Our starting design is a minibinder of 66 residues, folded into three helices and set against a YbaK/aminoacyl-tRNA synthetase-associated domain-containing protein from Candidatus Curtissbacteria.

Here is the target, which may be one domain of that protein: MANLSQIRQYLQKNKIKHKVSDLGGEVYKVEDVIKVGVNPDEILKTLIVRSNVKEGLEFKDKYFAFVLRGKDRVDFKKVRRLLGDPSTSLRPSALRLRLEEVNCELARADEVKKVAGVPVGAVCPILLDIPIYIDKSAIDLKHINMGSGDLTKELEMDFADLLLAIGKYEVADLTQ

And here is the starting binder: GEEEFEELDRELAELAAEMARKHGIEVTDEEIEAAREVIKAFRKEKGEQPSLKSAFILFLRNLPAQ

The binder's third helix lies along the target's Leu23, Val38 and Ile43. Its first helix leans on the target's Val33, Val36 and Pro40, while its second forms salt bridges with the target's Arg73 and Asp22. All the structures and binding effects you will meet are computed, with none measured. Each mutant is built on, and compared with, the best design so far, which we call the baseline.

We begin with L60M and R61F, both in the third helix. Leu60 rests on the target's Pro40, Ile43 and Gly70, and Arg61 lies against the target's Met146 and Gly147, hydrogen bonding to the Met146 backbone. For this pair, predicted binding to the target is higher, and both mutations enter the baseline. Met60 exchanges the target's Pro40 for Lys71. Phe61 gives up the hydrogen bond but extends its reach to the target's Ile43, Gly121, Asn145 and Glu154. The ring plausibly fills this site better, though we cannot separate the two mutations here.

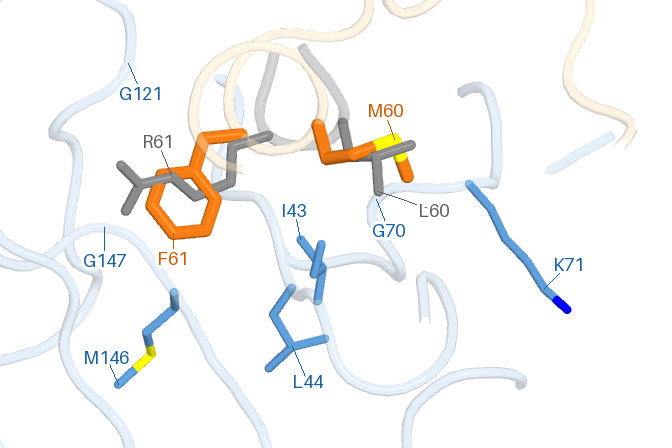
L60M and R61F near the target's Ile43, Lys71 and Met146, with old side chains gray, new ones orange and target residues blue. These views use one predicted model apiece and draw its polar contacts as dashes; the text goes by what most predictions agree on, which may be fewer bonds.

Now take E45L, in the second helix. Glu45 touches the target's Thr152 and sits near the like charge of its Asp150. As a result of E45L, predicted affinity decreases. Leucine removes the repulsion and reaches the target's Leu151, but the binder's distant Gln66 loses a backbone hydrogen bond to the target's Arg73. The local contacts do not explain the decline.

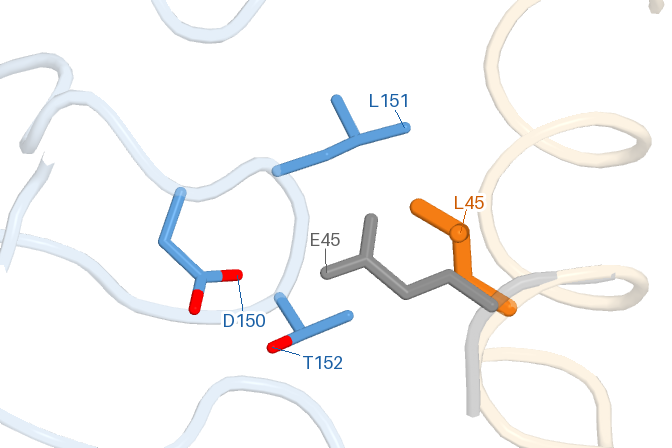
E45L beside the target's Asp150, Leu151 and Thr152.

The next mutant combines M19N and A65P. Met19, in the first helix, contacts the target's Val33 and Val36. Ala65, in the tail, touches the target's Leu106 and pairs backbones with its Val74. The computed effect is unfavorable for binding. Asn19 keeps the same neighbors, while Pro65 loses the backbone hydrogen bond. Either could be responsible, since asparagine is a polar partner for valines and proline has no amide hydrogen to donate.

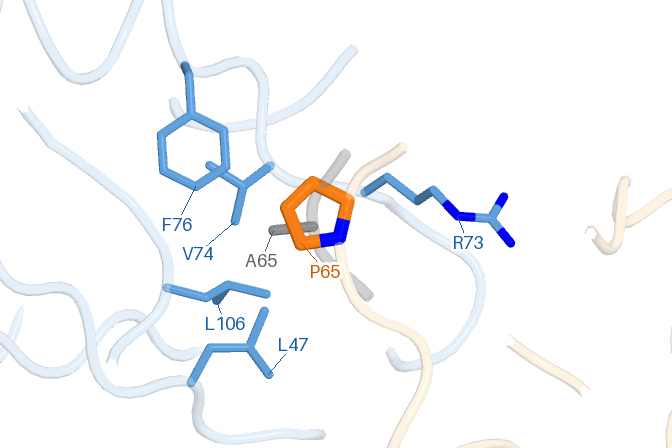
A65P with the target's Val74, Phe76 and Leu106.

What about K53L? Lys53, in the third helix, lies across the target's Tyr28, Val36 and Val38. Adding K53L to the binder should make binding weaker. Leucine touches the target's Val33 instead, which suggests that lysine's long chain spans a surface the shorter, branched residue cannot.

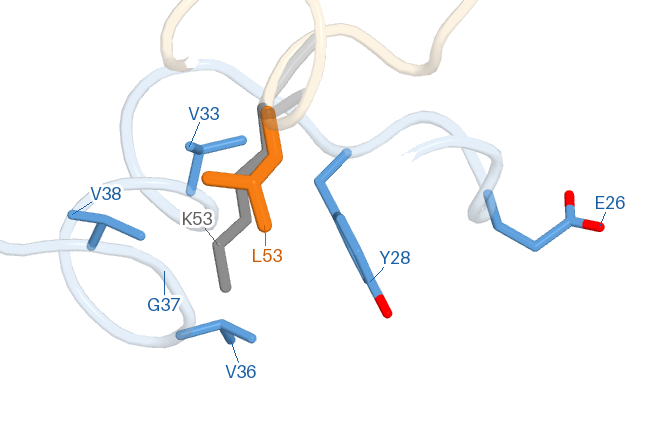
K53L among the target's Tyr28, Val33, Val36 and Val38.

E31Q changes the second-helix glutamate that forms a salt bridge with the target's Arg73. For E31Q, modelled binding is lower. Glutamine still hydrogen bonds to that arginine and the other contacts stay put, so the charge itself probably matters.

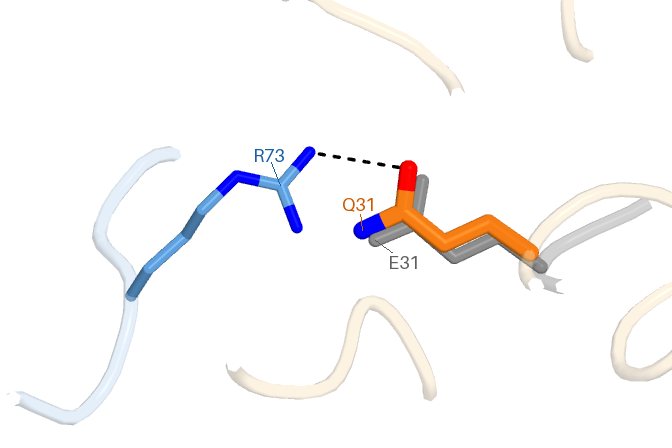
E31Q facing the target's Arg73.

Back in the tail, we have A65F with Q66D. Ala65 and Gln66 make backbone hydrogen bonds to the target's Val74 and Arg73, respectively. With these mutations, predicted affinity decreases. Phe65 still touches the target's Leu106, but Asp66 only grazes the surface, and both hydrogen bonds are gone. The tail may no longer lie properly along the target.

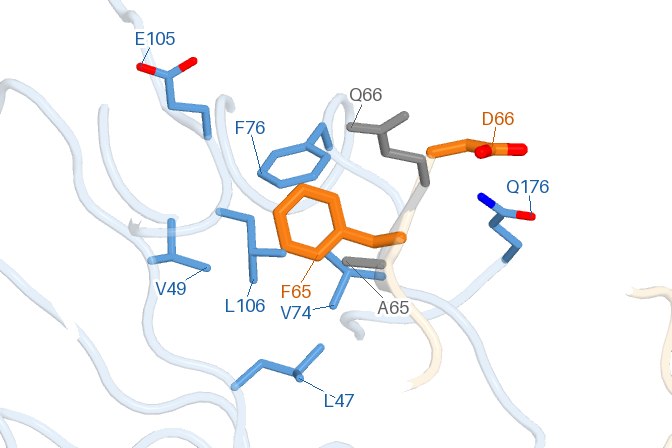
A65F and Q66D near the target's Val74, Phe76, Leu106 and Gln176.

Consider F61I. Phe61 spreads across the target's Ile43, Gly121, Asn145, Met146, Gly147 and Glu154. The predicted effect on binding is unfavorable. Of those partners, isoleucine keeps only Met146. Being hydrophobic is apparently not enough here, and the site seems to need the reach and flat face of the ring.

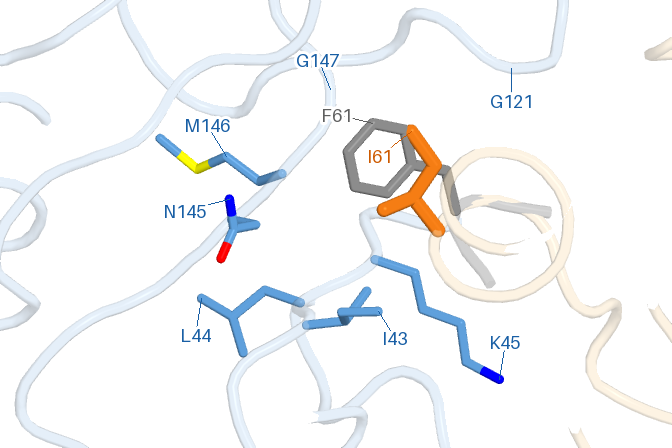
F61I with the target's Ile43, Gly121, Asn145, Met146 and Gly147.

P64G alters a tail proline that only brushes the target's Lys45 and Arg73. Adding P64G should make binding tighter, and it joins the baseline. Glycine itself makes little contact, but the binder's Leu63 now settles against the target's Lys71 and Arg73. A more flexible backbone may allow that fit, even though the binder's Gln66 loses its hydrogen bond to the same arginine.

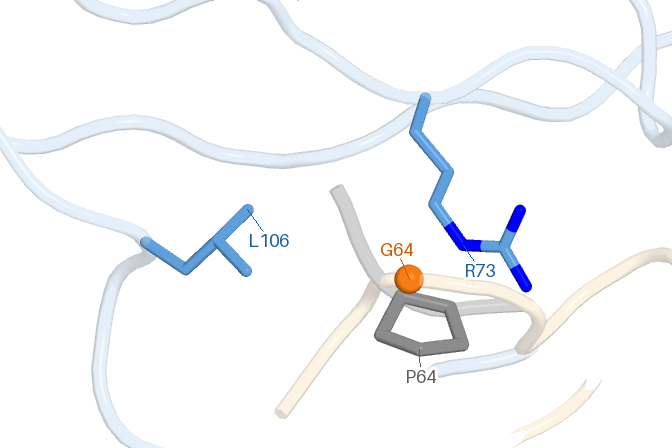
P64G near the target's Arg73 and Leu106.

We move to S54G, in the third helix. Ser54 touches the target's Leu23 and hydrogen bonds to its backbone. For S54G, predicted binding is higher, so we carry it forward. Gly54 hardly meets Leu23, but the binder's Ser51 now bonds to that residue's backbone through both its own backbone and its side chain. The binder's Phe56 also reaches the target's Ile43. Removing a side chain probably lets the two chains draw closer.

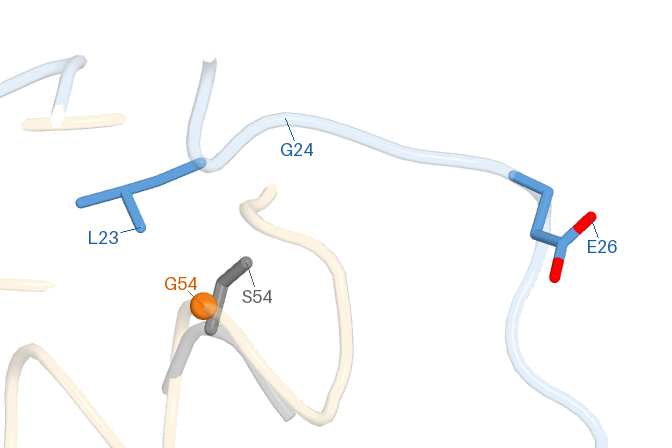
S54G beside the target's Leu23, Gly24 and Glu26.

Next comes K46H, in the second helix. Lys46 forms a salt bridge with the target's Asp22, touches its Thr152 and lies near its positively charged Lys153. After K46H, predicted affinity holds, and the baseline stays as it is. Histidine hydrogen bonds to Asp22 and keeps Thr152, perhaps giving up some attraction and some repulsion together.

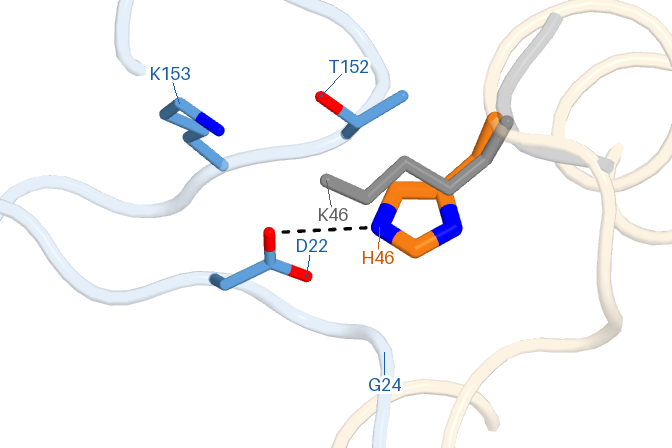
K46H with the target's Asp22, Thr152 and Lys153.

Another mutant pairs E45A with M60L. Glu45 sits by the target's Asp150 and Thr152, and Met60 contacts the target's Ile43, Gly70 and Lys71. The computed effect is about neutral for binding, and neither is kept. Ala45 scarcely reaches Thr152, while Leu60 swaps Lys71 back for the target's Pro40. Unless the effects cancel, leucine and methionine serve similarly, hinting that Phe61 supplied the gain in our first mutant.

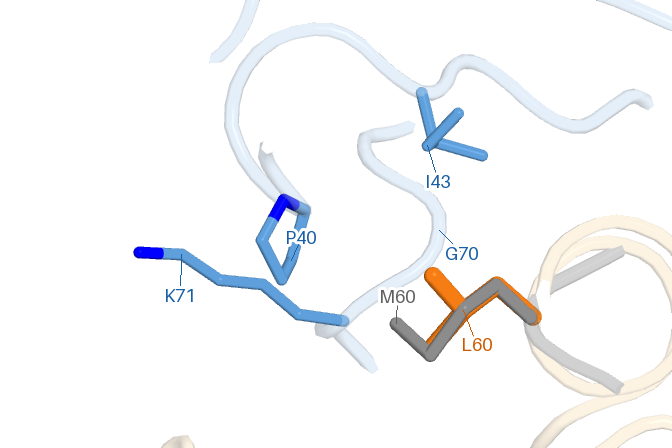
M60L among the target's Pro40, Ile43, Gly70 and Lys71.

K46D reverses the charge of the binder lysine that lies near the target's Asp22 and Lys153. Adding K46D should make little difference to binding, so the baseline keeps lysine. Aspartate still touches the target's Thr152 but now faces a like charge in Asp22. With both signs nearby, this site may have no strong preference, and the salt bridge appears dispensable.

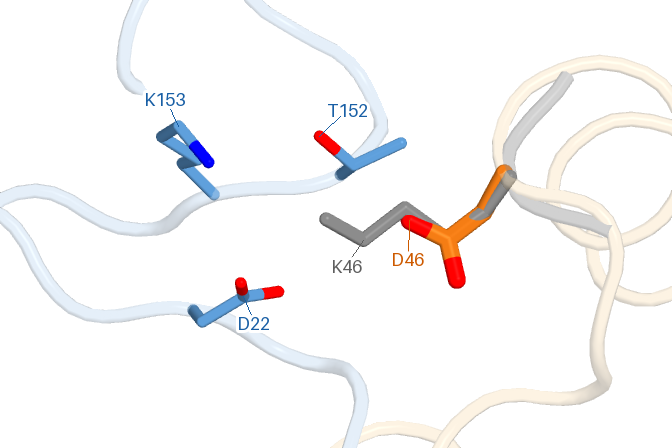
K46D beside the target's Asp22, Thr152 and Lys153.

Now put G54Q together with M60Q. Gly54 just skims the target's Leu23, and Met60 rests on the target's Ile43, Gly70 and Lys71. For this pair, predicted binding is much lower. Gln54 hydrogen bonds to the backbone of the target's Asp22, Leu23 and Gly24, yet the binder's Ser51 loses its bonds to Leu23. Gln60 brings a polar group against the target's Pro40 and Ile43. Crowding at one site, polarity at the other, or both could account for the drop.

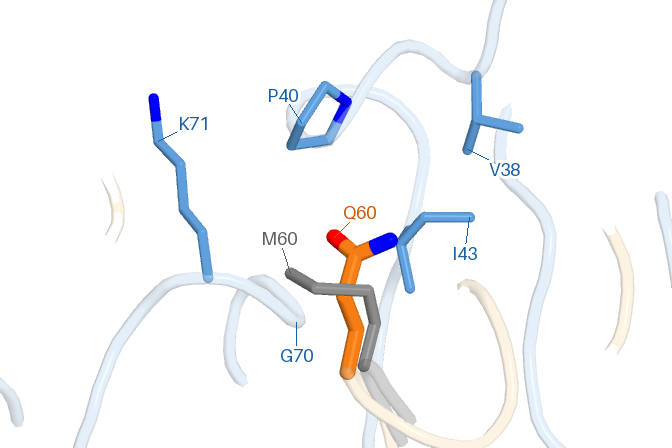
M60Q with the target's Pro40, Ile43, Gly70 and Lys71.

S51Y and I57G both concern the target's Leu23, which Ser51 hydrogen bonds to from a loop and Ile57 presses against from the third helix. As a result of these mutations, predicted affinity decreases sharply. Tyr51 keeps the backbone pairing and lies on the target's Gly24 and Gly25, but the side-chain hydrogen bond is lost. Gly57 has no lasting contact and may also loosen the helix. We cannot say which mutation costs more.

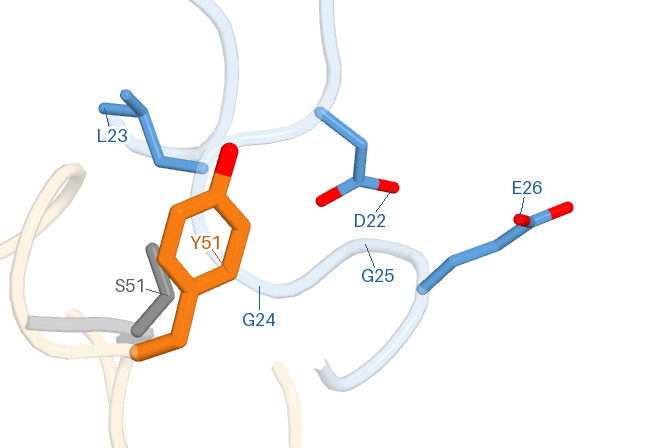
S51Y along the target's Leu23, Gly24 and Gly25.

G54A adds just a methyl group where glycine passes lightly over the target's Leu23. The modelled effect is unfavorable for binding. Alanine does pack against Leu23, but the binder's Ser51 again loses its hydrogen bonds there, and its Phe56 leaves the target's Ile43. Those Ser51 bonds are absent with serine, glutamine and alanine at position 54, suggesting that even a small side chain gets in the way.

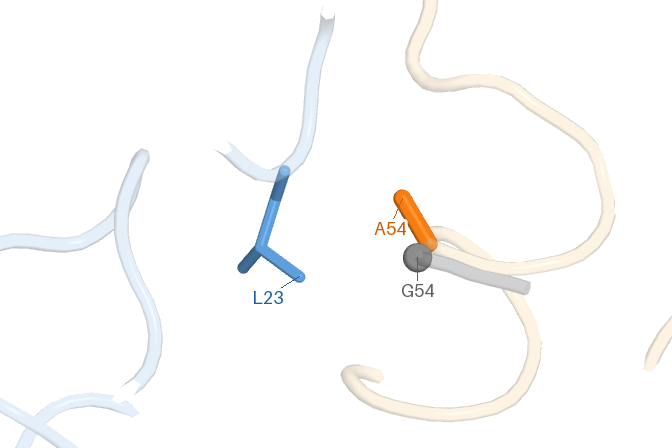
G54A next to the target's Leu23.

E48D shortens a loop residue that makes only glancing contact with the target's Gly25. Adding E48D should leave binding much the same, and it is not carried forward. Asp48 has no consistent partner on the target, so this position probably contributes little.

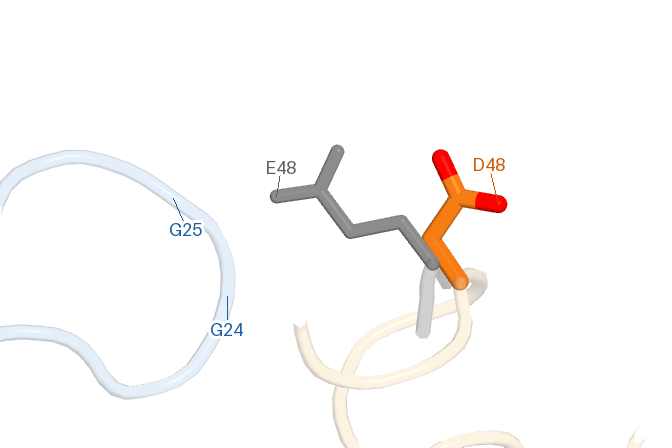
E48D near the target's Gly24 and Gly25.

Then we have K22Y with V27M. Lys22, in the first helix, grazes the target's Val33, and Val27, in the following loop, grazes the target's Arg73. For this pair, predicted binding is lower. Neither new side chain finds a firm contact, and the binder's Met60 slips off the target's Lys71. These small shifts offer no clear explanation.

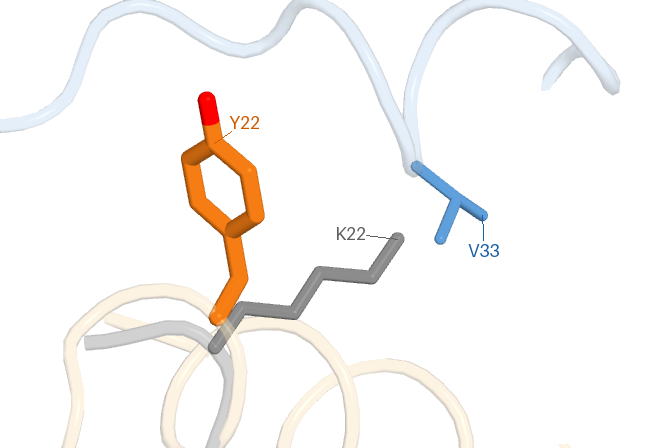
K22Y with the target's Val33.

The best design overall therefore carries S54G, L60M, R61F and P64G. Its modelled interface is confident, and it is predicted to bind far better than the starting design.

Here is its sequence: GEEEFEELDRELAELAAEMARKHGIEVTDEEIEAAREVIKAFRKEKGEQPSLKGAFILFMFNLGAQ

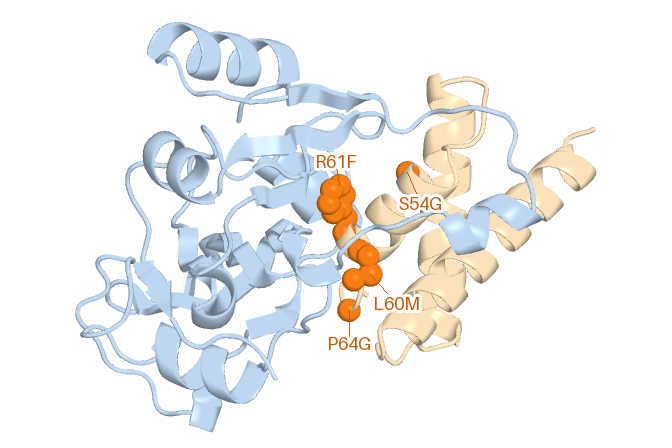
The whole final complex, with the target pale blue, the binder pale orange and the side chains that differ from the start as orange spheres.

So what does this target want from a binder? The predictions favor a third helix with an aromatic ring at position 61, reaching from the target's Ile43 to its Met146, and a hydrophobic residue at 60, where methionine and leucine both seem to serve. They favor glycine at 54, apparently so that the binder's Ser51 can bond to the backbone of the target's Leu23, with the binder's Ile57 packed alongside. They also prefer glycine to proline at 64, the long lysine to leucine at 53, and a negative charge at 31, facing the target's Arg73.

Binder positions 46 and 48 look tolerant. The predictions argue against a side chain at 54, a smaller branched residue at 61 and leucine at 45. Less certainly, because the mutations came in pairs, they also discourage polar residues at 19 and 60, tyrosine at 51, glycine at 57, and proline or a bulky ring at 65.